A minibinder against RecF from Bacteroidales

A lone methionine sits among the many polar side chains of a largely helical site on RecF, a DNA replication and repair protein from Bacteroidales. The binder has 79 residues and three helices. Both the structures and the binding verdicts drawn from their interfaces are computed, not measured.

Target sequence: MPTLSKIVVKDFRNIEFQELCFSPNVNCISGNNGEGKTNLLDAVYYLSMTKSAFPSPDRSNWRYGSQGFTIGGTYRMENGLESRFSLKCGADGKQMVRDDKTIEKLSSHIGTLPVVMVSPADGSLVSESGDDRRRLCNAVLSQMDAEYLAAVQSYNRLLAQRNRILKDLPDTALLEILDLQMEKAAGLIFEARNKYAAQMEPVVAQYYKLISGGRETVGLSYRSELSQASLGELFARNRERDIQLRYTSSGIQRDDFVFTMDGHPILRAGSQGQQKSFLVALKFAQYEIMKSAYGFAPMLLLDDVFDKLDLSRISNLIGMVAGSDFGQIFITDTDEKRLRSIVDRITSDRAYFNAVGGQFTRI

Starting binder: SDEEEELARLLLDRIDRFYGRHFGDFFDDWDSEFYGDDSDDDSDDEFDRRENSFDEESYQEFLRDLKELLAELRRRRRR

Computed backbone of the complex, before any changes:
Amino acid sequence: MPTLSKIVVKDFRNIEFQELCFSPNVNCISGNNGEGKTNLLDAVYYLSMTKSAFPSPDRSNWRYGSQGFTIGGTYRMENGLESRFSLKCGADGKQMVRDDKTIEKLSSHIGTLPVVMVSPADGSLVSESGDDRRRLCNAVLSQMDAEYLAAVQSYNRLLAQRNRILKDLPDTALLEILDLQMEKAAGLIFEARNKYAAQMEPVVAQYYKLISGGRETVGLSYRSELSQASLGELFARNRERDIQLRYTSSGIQRDDFVFTMDGHPILRAGSQGQQKSFLVALKFAQYEIMKSAYGFAPMLLLDDVFDKLDLSRISNLIGMVAGSDFGQIFITDTDEKRLRSIVDRITSDRAYFNAVGGQFTRI
Amino acid sequence: SDEEEELARLLLDRIDRFYGRHFGDFFDDWDSEFYGDDSDDDSDDEFDRRENSFDEESYQEFLRDLKELLAELRRRRRR
């Protein structure tokens, strides 16, 4: 599996310049909130996904007063050879270089350095809006399935084109041409999202029981208009309506994933602790699904994961997912003693760091 | 027909050239968060910025090209 041995971060959020060497197994970062723990994990995420784990423009992540940021990483790849990746973001845009060769399409890098992030920001996944739930699905499937990523890119481009045409040139023959192309992409997306939800539900339920110890039954299902009719049928049925509305009213952009507890939406049925337990279970299920798809474990980034959870249960869970095919894990917490008491029981191959003002010291 | 399929291909190619010239790598991202007018507005800011940047003359030429291809397509369908 790809293992991050060294990172170099320049002008990224509160990090002016840092160069760190990591354990191939477990890396623990302690420090007070606001000192840069999350920023370091997000820099690692950027190397994998070319964007922040947290929805924000790349420009908002420049260190205040800088001209952009650079994140470099040295990885030991699955074949045992080293590769060096560098992501630069500045006024001229965003560029990634692998071993001194520019990557022409950033999307071709997705899936090269598999990653899962568990974060307090995951709370947005239980919100009324399905936007973050669709984004999460895309993040996972785009890493594992290049055909899925291509289909999503094509669909989004065609949707933009369709909406413009509905506004400026609502010609039926033109719409029919676009609709055929969109139907092809949507079919691939729909089938992949169906499989994703079906694979995820039993695994989420398993991890939820381990994390929470509760007897309640959790569920995950996929909601799509395409379960009722093909996109082509929906577009034909709604063509006059879409022309009058001047936008596209149907399609996979309206898909959602429904999280339930005892058959009820978890937003309304679950306590804050139950919701957090579910979201952590969701992310560990994604880790498991990705591990199965790759044949090795993705990198696991655990940001402030111990807060508001049963410490014993989450500690056992971390030990379990690290146990058989040990992947590289990064863990943050405010309390160094808590980190040591947990991680020392898991492995002797670990490193500890302290974060102060965007600087990180091995301790 | 083969002629209709070729005209459809030409229409799609013209649309792709215009959007490629003006949106470049926007749709290359795994997280291109465009969902149109029917969703929350927080995902569309970069798309809106790029869309507002294109030249009006270039856009009118694009529309003229589409109209010409559509007129040819309609003519062929009547044969």

Each step changes the working design, the best binder so far, and is judged against it.

Step 1. Glu33→Gln removes the charge from a binder loop residue that forms a salt bridge with target Arg135. For binding, the change is predicted to be beneficial, and it is carried forward. Gln33 only grazes target Asn156. The bridge is evidently dispensable, but the contacts do not explain the gain.

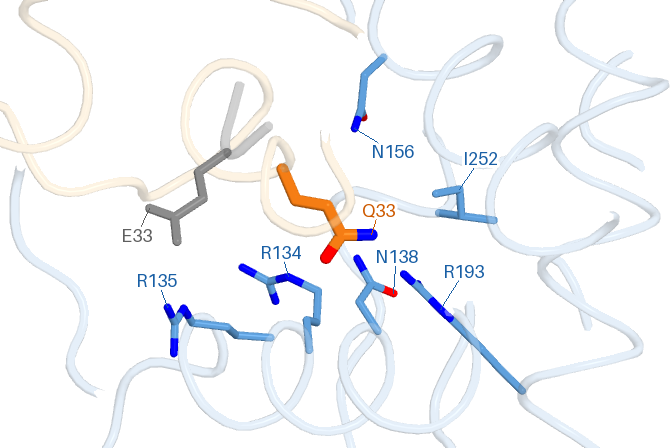
Glu33→Gln near target Arg134, Arg135 and Asn156, with the old side chain gray, the new one orange and target residues blue. These views use one predicted model apiece and draw its polar contacts as dashes; the text counts only contacts that most of the models share.

Step 2. Phe47→Asn replaces a ring in the binder's second helix that rests on target Ala160. Modelling indicates greatly impaired binding, and Phe47 stays. No reliable pose emerges. Alanine's small side chain leaves room for a broad nonpolar partner, a role that a short amide probably cannot fill.

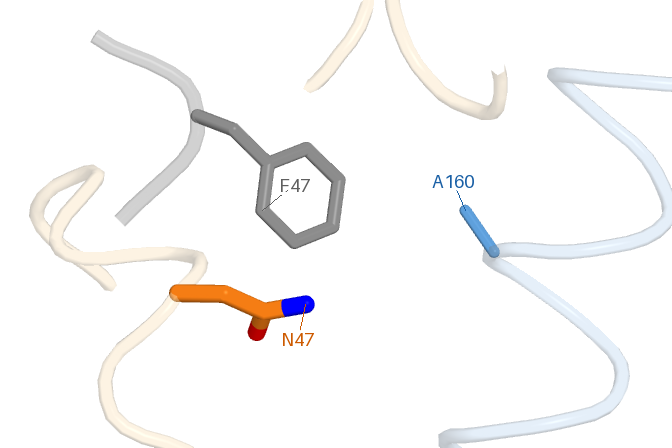
Phe47→Asn beside target Ala160, with the variant laid onto the earlier design's pose.

Step 3. Gly36→Tyr adds a ring at a binder loop position with no steady target contact. The variant offers no predicted gain or loss and is set aside. Tyr36 lies against target Leu159 and Asn163, so there is room here, but filling it appears to add little.

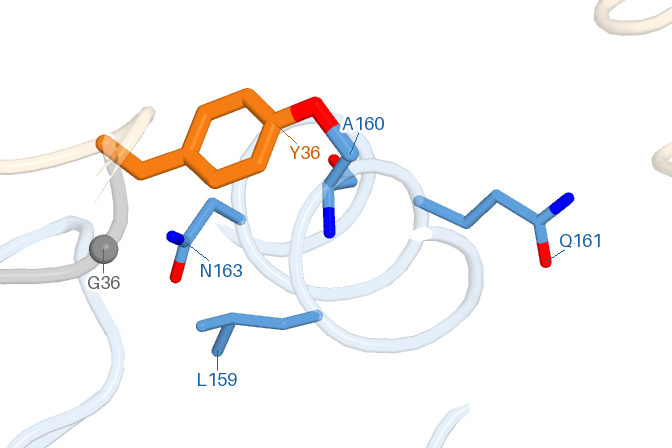
Gly36→Tyr near target Leu159 and Asn163, with the old binder laid onto the new pose.

Step 4. Leu12→Phe enlarges a residue of the binder's first helix that touches target Ile177 and Gln181. After this change, the binder is expected to hold on more loosely than the working design, so Leu12 remains. The ring keeps Gln181 and reaches target Leu158 and Leu178, but leaves Ile177. Fit may matter more here than nonpolar bulk.

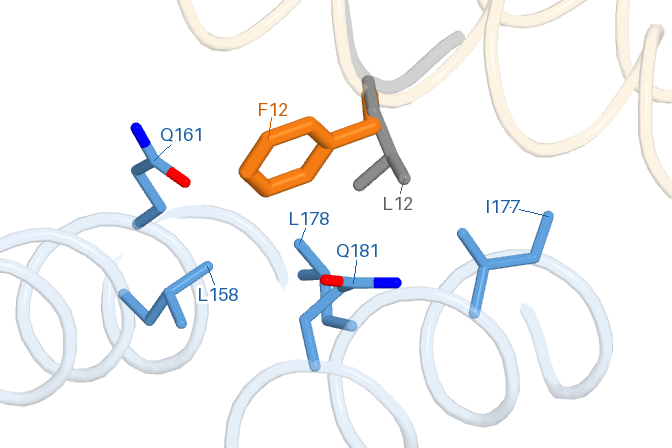
Leu12→Phe among target Leu158, Ile177, Leu178 and Gln181.

Step 5. Trp30→Gln + Tyr59→Asp + Leu63→Phe alters the binder's loop and third helix. Trp30 hydrogen-bonds to the backbone of target Met49 and nestles against Met49, Ile110 and Ala139. Tyr59 hydrogen-bonds to target Arg164 and Asp168, and Leu63 touches Leu169. The computed interface is likely far worse, and all three changes are dropped. The variant has no dependable pose. Losing the indole or placing a carboxylate near Asp168 could be responsible, but the effects cannot be separated.

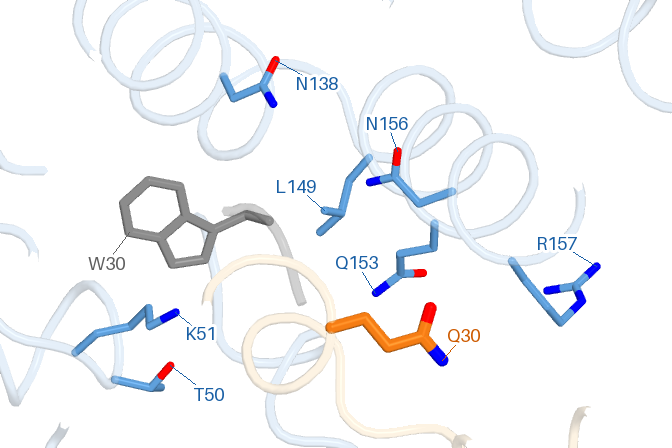
Trp30→Gln near target Thr50, Lys51 and Asn138, with the variant laid onto the earlier design's pose.

Step 6. Phe27→Leu shrinks a first-helix residue that spans target Asn156, Arg157 and Ala160. For binding, this is predicted to be very harmful, and Phe27 is retained. Leucine reaches only Arg157, and binder Asp28 loses a hydrogen bond to target Gln153. A flat ring seems necessary to cover this stretch of helix.

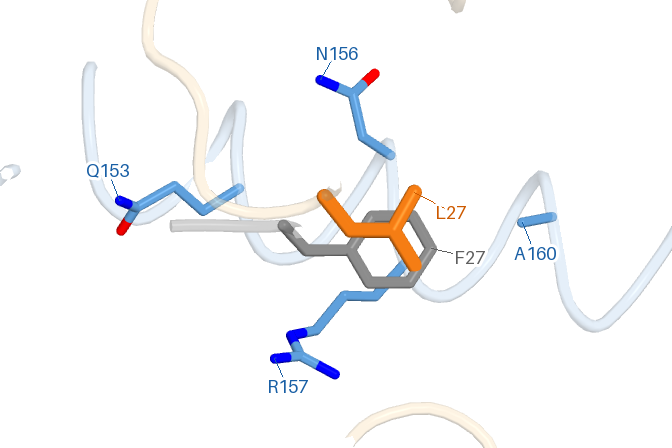
Phe27→Leu beside target Asn156, Arg157 and Ala160.

Step 7. Ser32→Val + Phe34→Leu changes two binder loop residues. In the working design, Ser32 brushes target Asn156 and Phe34 has no steady contact. The model indicates improved binding, and both are adopted. Val32 leans on Asn156 and hydrogen-bonds to it through the backbone, while Leu34 makes only glancing contacts. Binder Gln33 gains hydrogen bonds to target Arg134 and the Asp131 backbone. The pair may seat the loop better, though neither change can be credited alone.

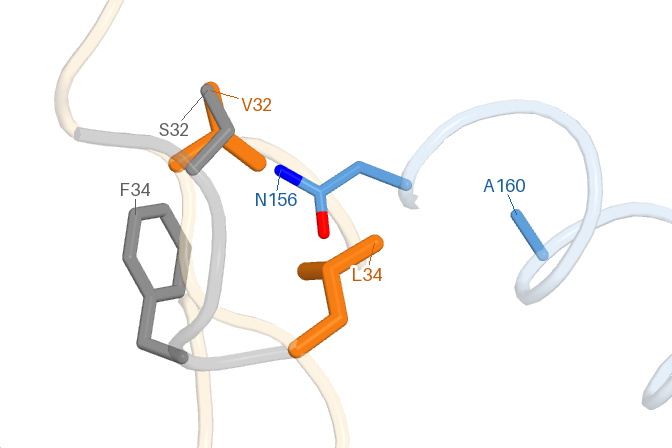
Ser32→Val + Phe34→Leu near target Asn156 and Ala160.

Step 8. Arg74→Tyr replaces a third-helix residue that forms a salt bridge with target Asp171. The variant is predicted to bind about equally well, so Arg74 stays. Tyrosine hydrogen-bonds to Asp171 and rests against it and Ala173, plausibly making up for the lost charge pair.

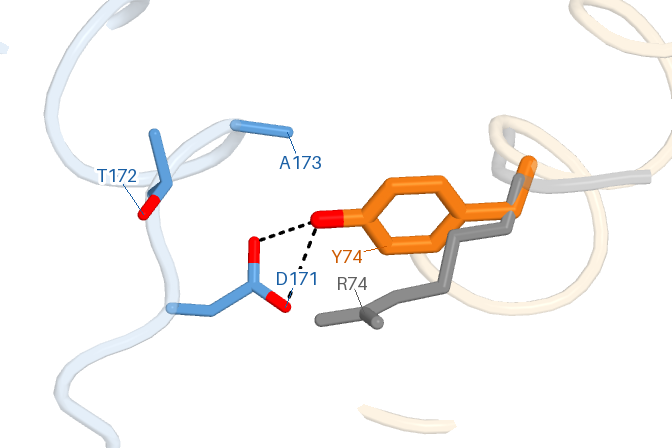
Arg74→Tyr beside target Asp171 and Ala173.

Step 9. Ile15→Asn + Tyr35→Ile + Glu51→Gln alters three separate contacts. Binder Ile15 touches target Gln161, Tyr35 lies on Leu159 and Asn163, and Glu51 forms a salt bridge with Arg164. Afterwards the modelled hold is much looser, and the set is discarded. Asn15 and Gln51 still touch their partners, but the bridge is gone and Ile35 merely skims the target. Binder Leu12 and Leu66 also lose nonpolar contacts. Poorer packing may be the cause, with no single change isolated.

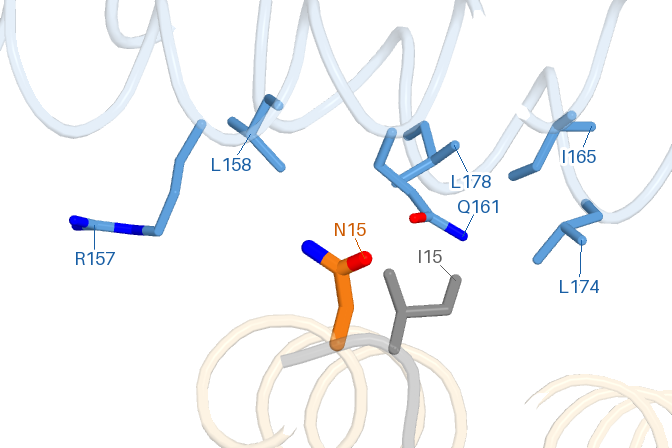
Ile15→Asn near target Gln161, Ile165 and Leu178.

Step 10. Trp30→Phe + Leu34→Phe puts two phenyl rings in the binder loop. Trp30 bonds to the target Met49 backbone and contacts Met49, Ile110, Arg135, Asn138 and Ala139, while Leu34 touches the target only lightly. The predicted interface is likely worse, and neither change is kept. Phe34 settles on target Leu159 and Ala160. Phe30 stays against Met49 but loses Ile110 and the hydrogen bond, and binder residues 28, 32 and 33 lose hydrogen bonds too. The indole may help position the loop, although Phe34 could share the blame.

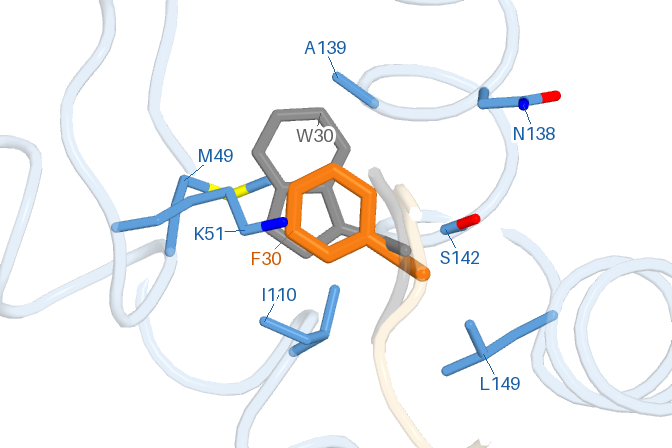
Trp30→Phe among target Met49, Lys51, Ile110 and Ala139.

Step 11. Ile15→Leu + Asp41→Asn + Glu51→Phe reshapes one binder side chain and removes two charges. Ile15 touches target Gln161, Asp41 has no steady contact, and Glu51 pairs with Arg164. Together the changes are predicted to benefit binding, and all enter the working design. Leu15 keeps Gln161 and adds target Ile165 and Leu178, Phe51 lies against Arg164, and Asn41 grazes Asp131. Binder Tyr35 gains a hydrogen bond to target Arg134. Fuller nonpolar packing is a plausible reason, but the credit belongs to the group.

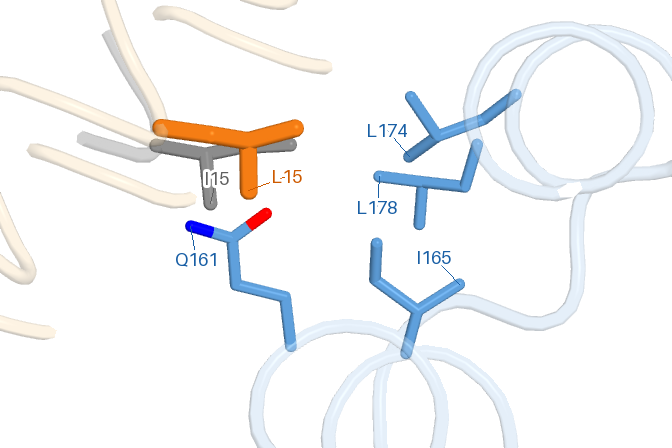
Ile15→Leu among target Gln161, Ile165, Leu174 and Leu178.

Step 12. Leu11→Met + Ser43→Asp changes a binder residue touching target Leu174 and another with no steady contact. Modelled binding is essentially unaltered, and the working design stands. Met11 keeps Leu174 and adds Ile177, while Asp43 finds no partner. Position 11 seems to accept either nonpolar chain.

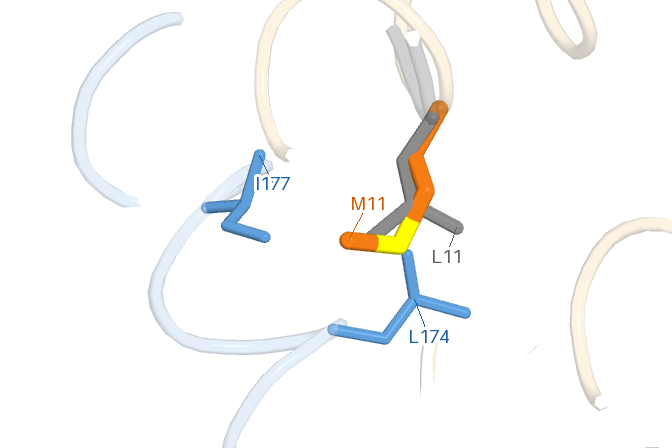
Leu11→Met beside target Leu174 and Ile177.

Step 13. Asp28→Gln + Gln33→Arg alters two polar binder residues. Asp28 hydrogen-bonds to target Leu106, Ser107 and Gln153, and Gln33 to Asp131 and Arg134. The variant is expected to bind worse and is dropped. Gln28 retains only its backbone bond to Gln153, and Arg33 brings positive charge close to target Arg135. Lost hydrogen bonds and repulsion may both contribute.

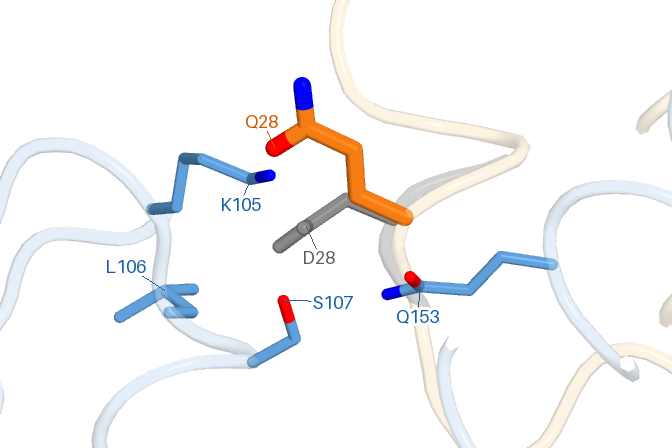
Asp28→Gln near target Lys105, Leu106, Ser107 and Gln153.

Step 14. Leu15→Ile + Tyr19→Phe + Phe27→Gln revises the binder's first helix. Leu15 contacts target Gln161, Ile165 and Leu178, Tyr19 touches Gln161, and Phe27 covers Asn156, Arg157 and Ala160. With these changes the predicted grip is far looser, and none is adopted. Ile15 keeps only Gln161, Phe19 adds target Arg164, and Gln27 makes just a backbone hydrogen bond to Gln153. Given step 6, losing Phe27 is the leading suspect.

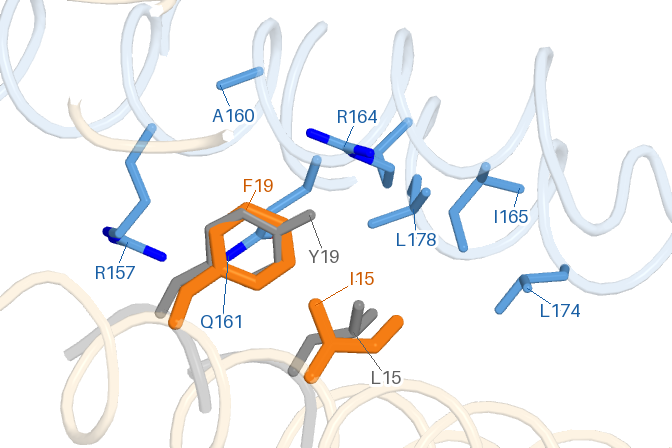
Leu15→Ile + Tyr19→Phe near target Gln161, Arg164, Ile165 and Leu178.

The best design overall comes from step 11 and carries Ile15→Leu + Ser32→Val + Glu33→Gln + Phe34→Leu + Asp41→Asn + Glu51→Phe. It is predicted to bind far better than the starting binder, with a confidently modelled interface.

Final binder: SDEEEELARLLLDRLDRFYGRHFGDFFDDWDVQLYGDDSDNDSDDEFDRRFNSFDEESYQEFLRDLKELLAELRRRRRR

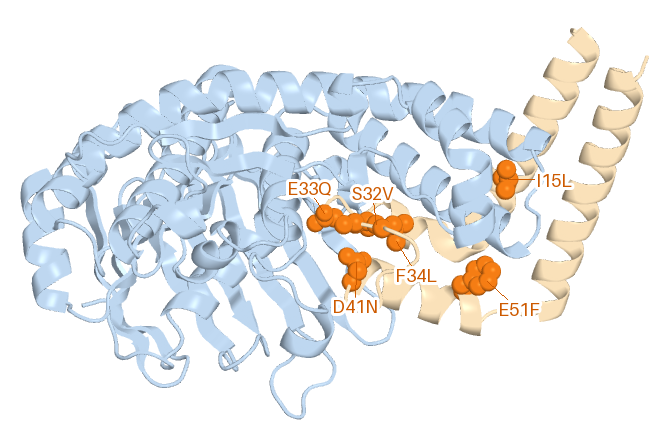
The final complex, with the target pale blue, the binder pale orange and side chains that differ from the start as orange spheres.

The predictions favor aromatic cover for the target helix around Ala160, most clearly from binder Phe27 and Phe47. They also favor leucine over phenylalanine at binder position 12, against target Ile177. Changes tested in groups give less certain support to Trp30 at target Met49, Leu15 against Ile165 and Leu178, and Phe51 on Arg164.

On the polar side, the predictions favor a neutral Gln33 near target Asp131 and Arg134 and, more tentatively, Val32 at Asn156 and Asp28 at Leu106 and Ser107. Binder positions 11, 36 and 74 tolerate the alternatives tried, and not every salt bridge needs preserving. The changes to avoid are smaller or polar replacements for Phe27 and Phe47, a ring at position 12 and, probably, loss of the Trp30 indole or a positive charge beside target Arg135.